Client: The target is a SPOR domain-containing protein from Sphingomonas: MFGAVAVAAVLPAASQAQEQPSTELVLYPKGNYKGAGRHIAGASQSMQLFTVRSVKIPEGMSWELCSGNTFTGCTEFPKSDPGMVMTVRSVRPVAPKITTISGAVGTAVAGPNPSMRGMASEYFVAPATNGARVEVPEGSAEAMSRRAREFCRTRGWRMAVYARLQTLEGRSFLADVLCADNE

The starting design is a 66-residue minibinder: MKTVKKGKKKITYSAEKENGKLIIRVYVKNGKKKKTFIFELDEKEEDLGYYLLSRFIEMLLEVKDN

Where do they meet?

Consultant: Mainly on the target's strands, around Met116, Tyr123, Tyr162 and Leu178. The binder's helix lays Leu52, Phe56 and Met59 on this patch, and its Arg55 forms a salt bridge with target Asp176. Its fourth strand adds Phe37 and Phe39. All structures and outcomes here are computed predictions, not measurements.

Client: Each step is compared with the baseline, the best design so far. True or false: Y13A/F39L would boost affinity.

Consultant: False; predicted affinity falls sharply, and no reliable pose emerges. Binder Phe39 originally rests on target Met116 and Arg117, which leucine may cover less well. Binder Tyr13 has no steady target contact, but trimming it could weaken the binder's own sheet.

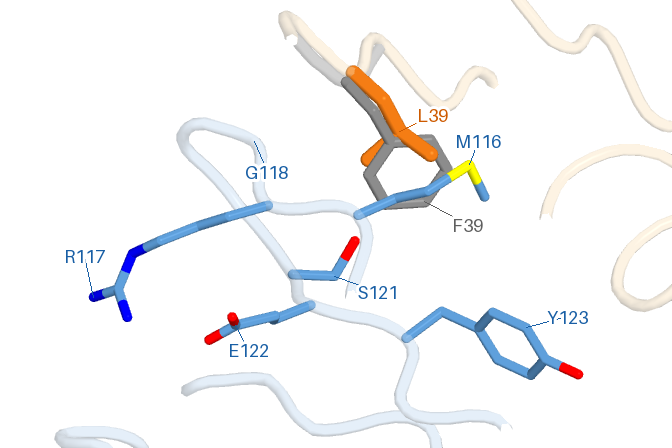
F39L laid onto the earlier pose near target Met116 and Arg117, with the old side chain gray, the new one orange and target residues blue. These views use one predicted model apiece and draw its polar contacts as dashes; the discussion ignores those that don't recur across predictions.

Client: Briefly: Y51V/R55I/I57Y and binding?

Consultant: Predicted to impair it severely, with no dependable pose. In the binder's helix, Tyr51 and Arg55 both touch target Val125, while Ile57 has no steady partner. Isoleucine cannot replace arginine's salt bridge to target Asp176, which is one plausible cost.

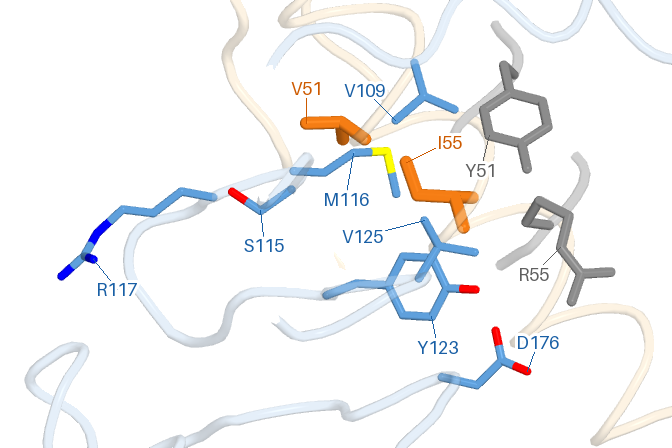
Y51V/R55I laid onto the earlier pose near target Tyr123, Val125 and Asp176.

Client: Tell me whether F37H/F39Y/E45N improves affinity.

Consultant: Yes, predicted affinity improves, and this becomes the baseline. Binder His37 trades packing on target Leu178 for a hydrogen bond to Ser121. Binder Tyr39 also bonds to that serine, keeps target Met116 and Arg117, and adds Gly118. Binder Asn45, in a loop, makes no steady contact.

The pose shifts, costing binder Glu40 its backbone bond to target Arg117 and binder Leu41 its packing on target Met116. Polar rings seem to suit this edge of the patch, where a serine hydroxyl offers a partner.

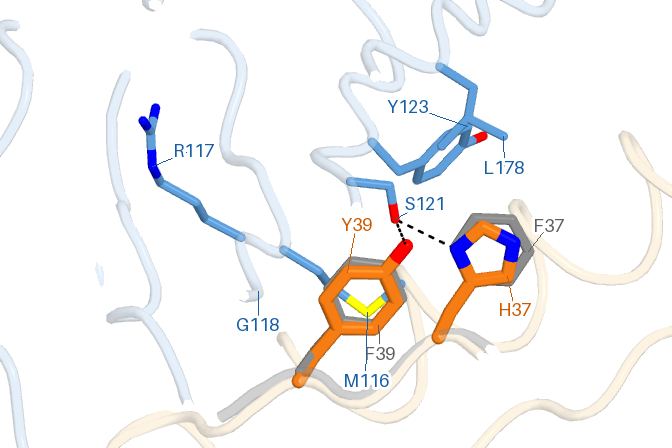
F37H/F39Y near target Met116, Ser121 and Leu178, with the old binder laid onto the new pose.

Client: True or false: K35L/E40Y/Y51K would strengthen binding.

Consultant: False; modelled affinity drops steeply, and the binder cannot be placed with confidence. In the baseline, its Lys35 touches target Glu183, its Glu40 grazes Arg117, and its Tyr51 covers Val125. Removing a positive charge beside an acid and adding one beside valine could both hurt.

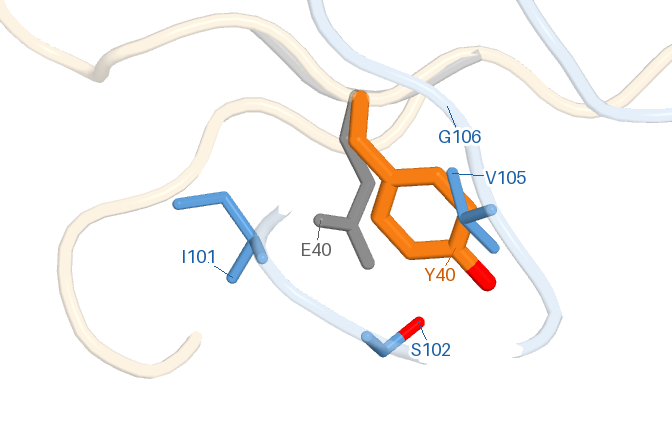
E40Y laid onto the earlier pose near target Ile101 and Val105.

Client: Briefly: Y51T/L52V and binding?

Consultant: Impairs it, in the prediction. Binder Thr51 loses target Val125, while binder Val52 keeps Met116 and exchanges Ser115 and Val125 for Tyr123. As the pose shifts, binder Arg55 stops packing on target Tyr123 and Val125. Both replacements are shorter and branch near the backbone, which probably costs reach and suits a helix poorly.

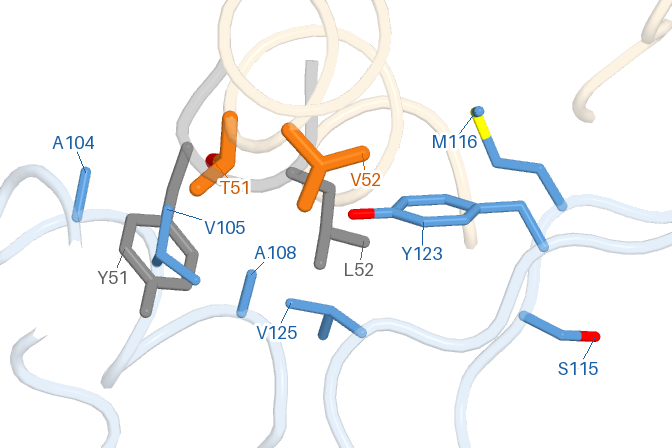
Y51T/L52V beside target Met116, Tyr123 and Val125.

Client: Does I38V/Y39H improve affinity for the target?

Consultant: No, computed affinity drops greatly, leaving no trustworthy pose. Binder Ile38 only brushes target Gly118 and Met119, whereas binder Tyr39 both packs and bonds to target Ser121. Histidine may be too short to do both jobs from there.

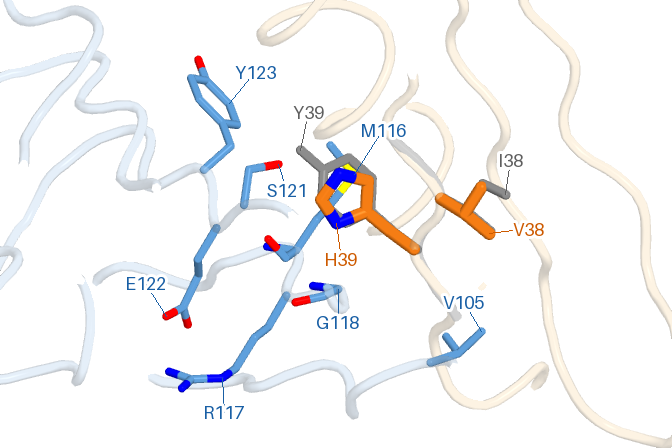
I38V/Y39H laid onto the earlier pose near target Met116, Gly118 and Ser121.

Client: True or false: I24N/L52I would raise affinity.

Consultant: False; predicted affinity goes down. Binder Asn24, on the third strand, still touches target Met116, but sets a polar amide against a greasy side chain. Binder Ile52 swaps target Ser115 for Pro114 and Tyr123. The shifted pose restores binder Glu40's backbone bond but breaks binder His37's bond to target Ser121, apparently a poor trade overall.

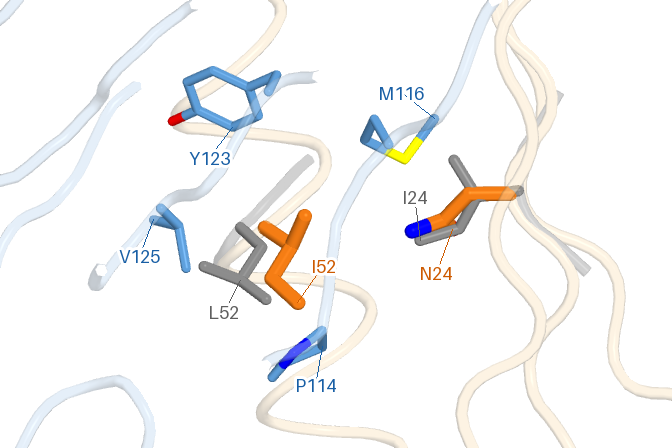
I24N/L52I near target Pro114, Met116 and Tyr123, with the old binder laid onto the new pose.

Client: Briefly: Y39M/R55H/F56W and binding?

Consultant: Expected to impair it badly, and the pose is unresolved. Binder Met39 lacks the hydroxyl suited to target Ser121, and binder His55 is a short, mostly neutral partner for target Asp176. Binder Trp56 may crowd phenylalanine's seat on target Met116, Tyr123 and Leu178. Any of these could contribute.

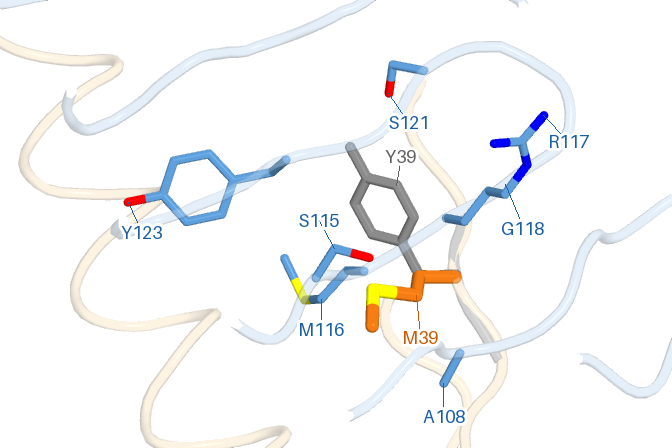
Y39M laid onto the earlier pose near target Met116, Arg117 and Ser121.

Client: Tell me whether I24V/N45L/V63I improves affinity.

Consultant: No, predicted affinity drops heavily, with no convincing placement. In the baseline, binder Ile24 touches target Met116, binder Val63 touches target Tyr162, and binder Asn45 has no steady partner. The two interface mutations are conservative, so the contacts do not explain so large a loss.

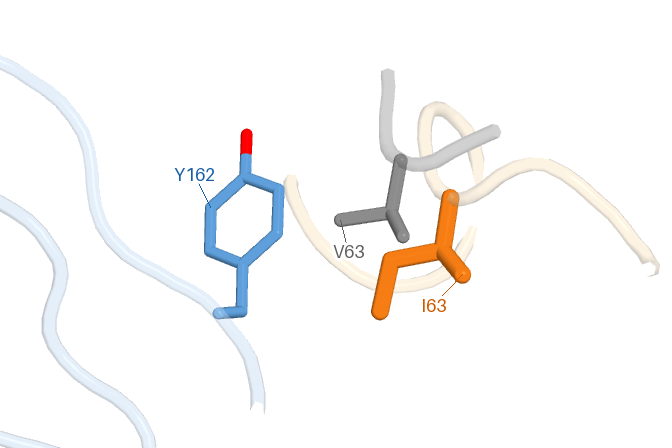
V63I beside target Tyr162.

Client: True or false: H37Q/R55Y would boost affinity.

Consultant: False; computed affinity goes far down. Binder Gln37 keeps the bond to target Ser121. In a shifted pose, binder Tyr55 adds packing on target Met61 and Val94 through Pro96, plus bonds to the target backbone, but the salt bridge to Asp176 is gone. That charge pair may matter more than the added surface.

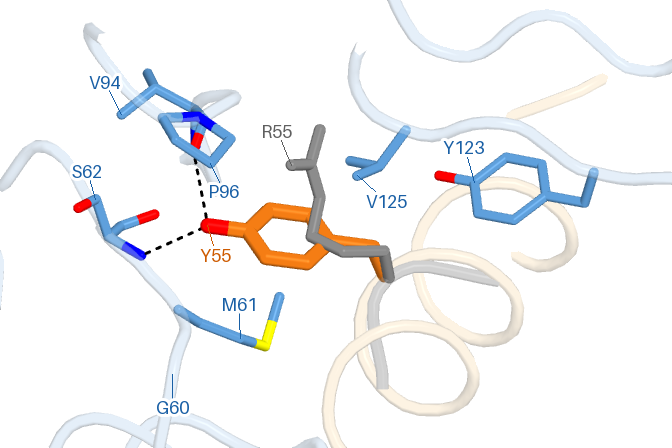
R55Y near target Met61, Val94 and Tyr123, with the old binder laid onto the new pose.

Client: Briefly: F56S/M59Q and binding?

Consultant: Greatly impairs it in the model, with no reliable pose. Binder Phe56 and Met59 together cover target Met116, Tyr123, Tyr162, Asp176 and Leu178. Serine and glutamine probably strip the helix of much of its hydrophobic face.

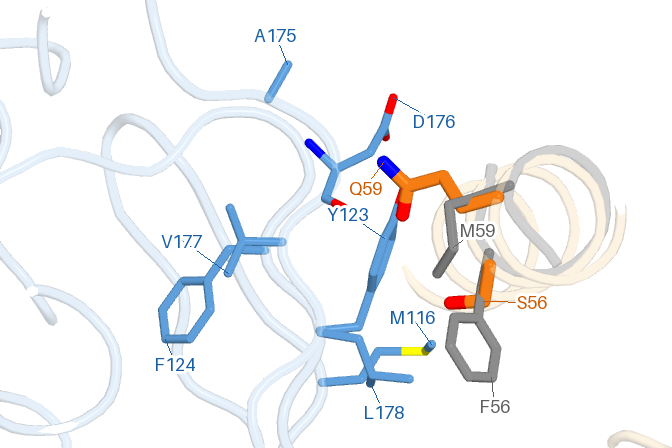
F56S/M59Q laid onto the earlier pose near target Met116, Tyr123 and Leu178.

Client: Does N30R/M59F improve this binder's affinity?

Consultant: Yes, predicted affinity improves, and both mutations join the baseline. Binder Phe59 keeps target Tyr123, Tyr162 and Asp176, gives up Leu178, and reaches Ala163 and Arg164. With the shift in pose, binder His37 picks up target Leu178 and binder Glu58 forms a salt bridge with target Arg164. A broad ring plausibly suits this tyrosine-lined surface. Binder Arg30 has no steady contact at this step, though its effect cannot be separated.

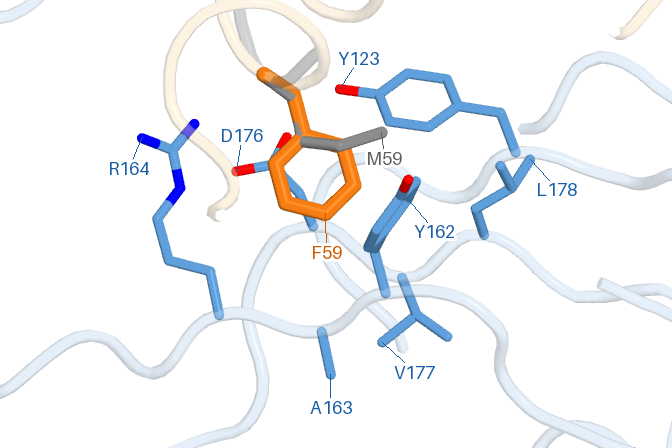
M59F near target Tyr123, Tyr162 and Arg164, with the old binder laid onto the new pose.

Client: True or false: L41I/D47E/E58S would strengthen binding.

Consultant: True, modelled affinity goes up, making this the baseline. Binder Ile41 settles on target Met116, which leucine only grazes. Binder Ser58 gives up the salt bridge with target Arg164, but nestles against Gly42 and Ala43 and bonds to the latter's backbone. A small side chain may let that target loop approach. The pose shifts and binder Phe59 adds target Val177, while binder Glu47 has no steady contact.

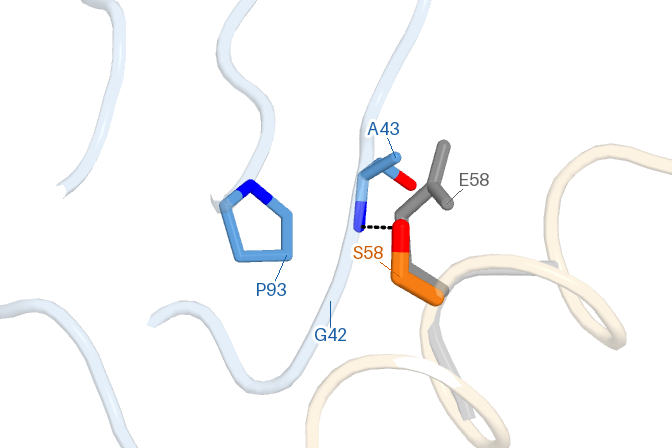
E58S near target Gly42 and Ala43, with the old binder laid onto the new pose.

Client: Briefly: E40M/E46I/F59L and binding?

Consultant: Predicted to impair it. Binder Leu59 loses the ring's reach to target Ala163, Arg164 and Val177, and binder Arg55 leaves target Val125. Binder Met40 gains backbone bonding with target Thr107, while binder Ile46 makes no steady contact. The lost packing seems to outweigh the gain.

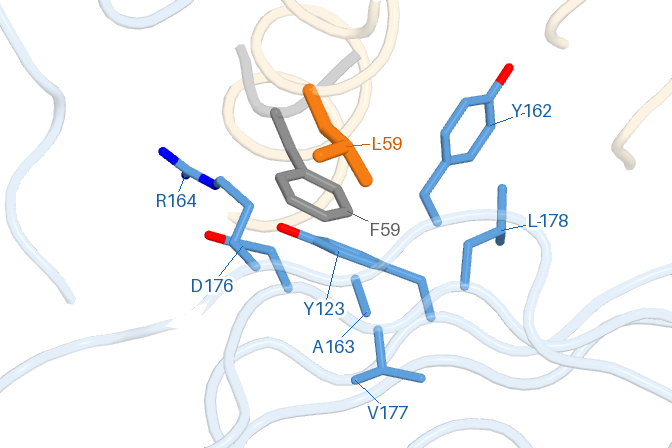
F59L beside target Tyr123, Tyr162, Arg164 and Val177.

Client: Tell me whether A15I/Y39L/Y50I improves affinity.

Consultant: No, expected affinity drops sharply. Binder Leu39 keeps target Met116 and Arg117 but loses Gly118 and the Ser121 bond. In the baseline, binder Ala15's backbone bonds to target Gln20, binder Tyr50 rests on target Pro21 and Thr23, and binder Lys2 pairs with target Glu24. All these vanish as the pose shifts, so the damage is probably spread across both regions.

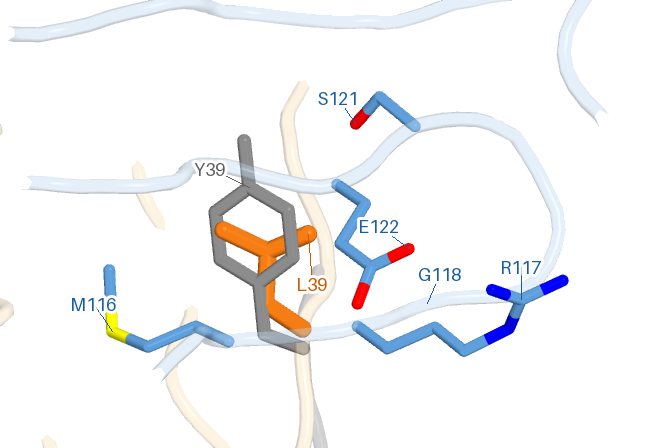
Y39L near target Met116, Gly118 and Ser121, with the old binder laid onto the new pose.

Client: True or false: E43R/F56W would raise affinity.

Consultant: False; predicted affinity falls a long way. Binder Trp56 touches the same target residues as phenylalanine, and binder loop position 43 has no steady contact either way. However, binder His37 loses target Leu178 and binder Phe59 loses target Tyr123, suggesting that the larger ring displaces its neighbours. The charge reversal could also contribute.

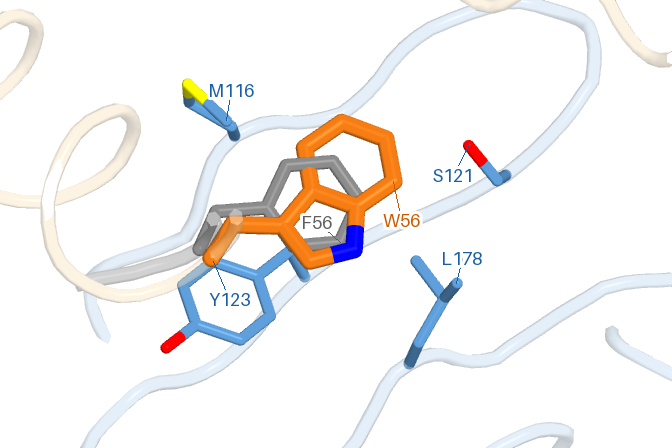
F56W beside target Met116, Tyr123 and Leu178.

Client: Briefly: K35E/Y50R and binding?

Consultant: Impairs it, as computed. Binder Lys35 bonds to target Asn182 and touches Glu183; glutamate turns to target Tyr162 instead, perhaps repelled by that acidic end of the chain. Binder Arg50 loses tyrosine's packing on target Pro21 and Thr23. The pose shifts, and binder Lys2 loses its salt bridge.

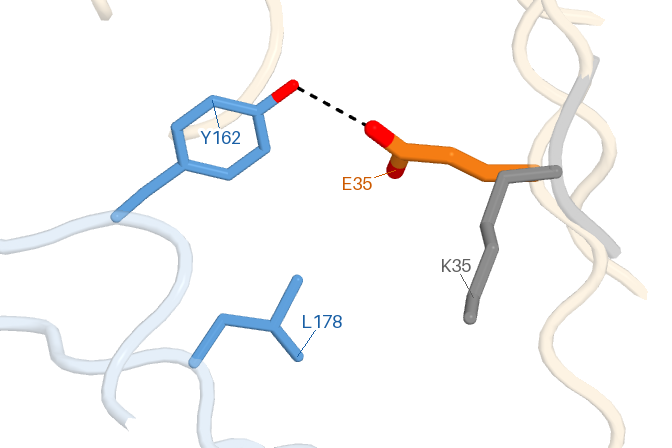
K35E near target Tyr162 and Leu178, with the old binder laid onto the new pose.

Client: Does Y39R/R55I/V63T improve affinity?

Consultant: No, predicted affinity drops steeply, and no pose is credible. Binder Arg39 would put a positive charge beside target Arg117, binder Ile55 cannot pair with target Asp176, and binder Thr63 offers target Tyr162 a more polar surface. Each is a possible cause.

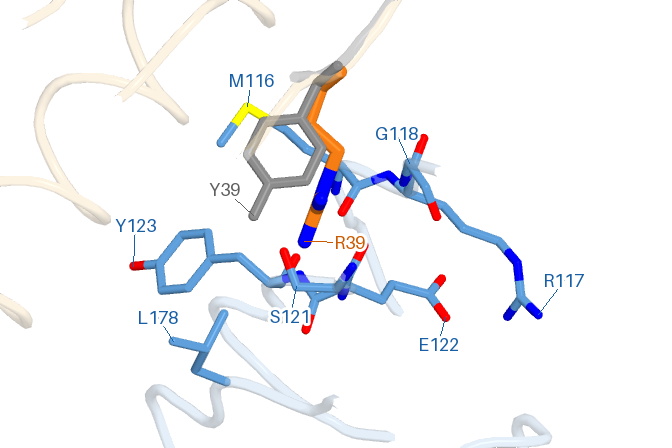
Y39R laid onto the earlier pose near target Met116, Arg117 and Ser121.

Client: Which design comes out best overall?

Consultant: The one carrying F37H/F39Y/E45N, N30R/M59F and L41I/D47E/E58S. It is predicted to bind far better than the start, with a confidently modelled interface: MKTVKKGKKKITYSAEKENGKLIIRVYVKRGKKKKTHIYEIDEKNEELGYYLLSRFISFLLEVKDN

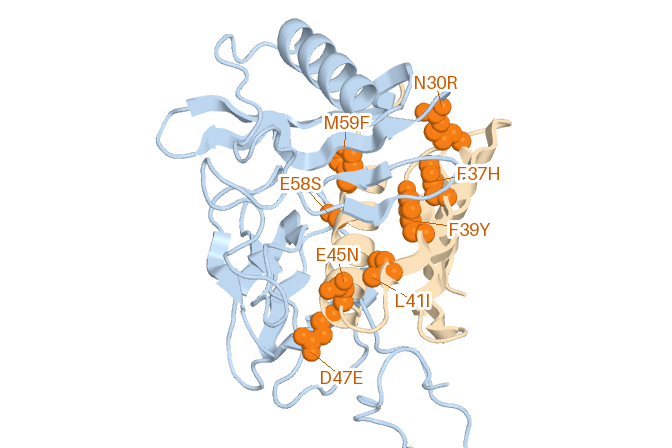
The whole final complex, with the target pale blue, the binder pale orange and side chains that differ from the start as orange spheres.

Client: What does this target want from a binder?

Consultant: The predictions favor a hydrophobic centre with polar edges, though every mutation comes in a group, so individual roles are inferred. At the centre, binder Ile41, Leu52 and Phe56 cover target Met116, while binder Phe59 spreads across target Tyr123 and Tyr162. Beside them, binder Arg55 supplies a long, positive side chain for target Asp176.

At the edges, they favor hydrogen-bonding rings, binder His37 and Tyr39, for target Ser121, and a small polar residue at binder position 58 for the backbone of target Ala43. Binder Lys35 suits the target's acidic end, and binder Tyr50 and Tyr51 give target Pro21 and Pro96 flat surfaces to rest on.

They disfavor designs that make the centre polar, enlarge binder Phe56, shrink binder Phe59, or replace binder Arg55. The same goes for those with leucine, methionine, histidine or arginine at binder position 39. Extra contacts elsewhere are not expected to make up for disturbing these anchors.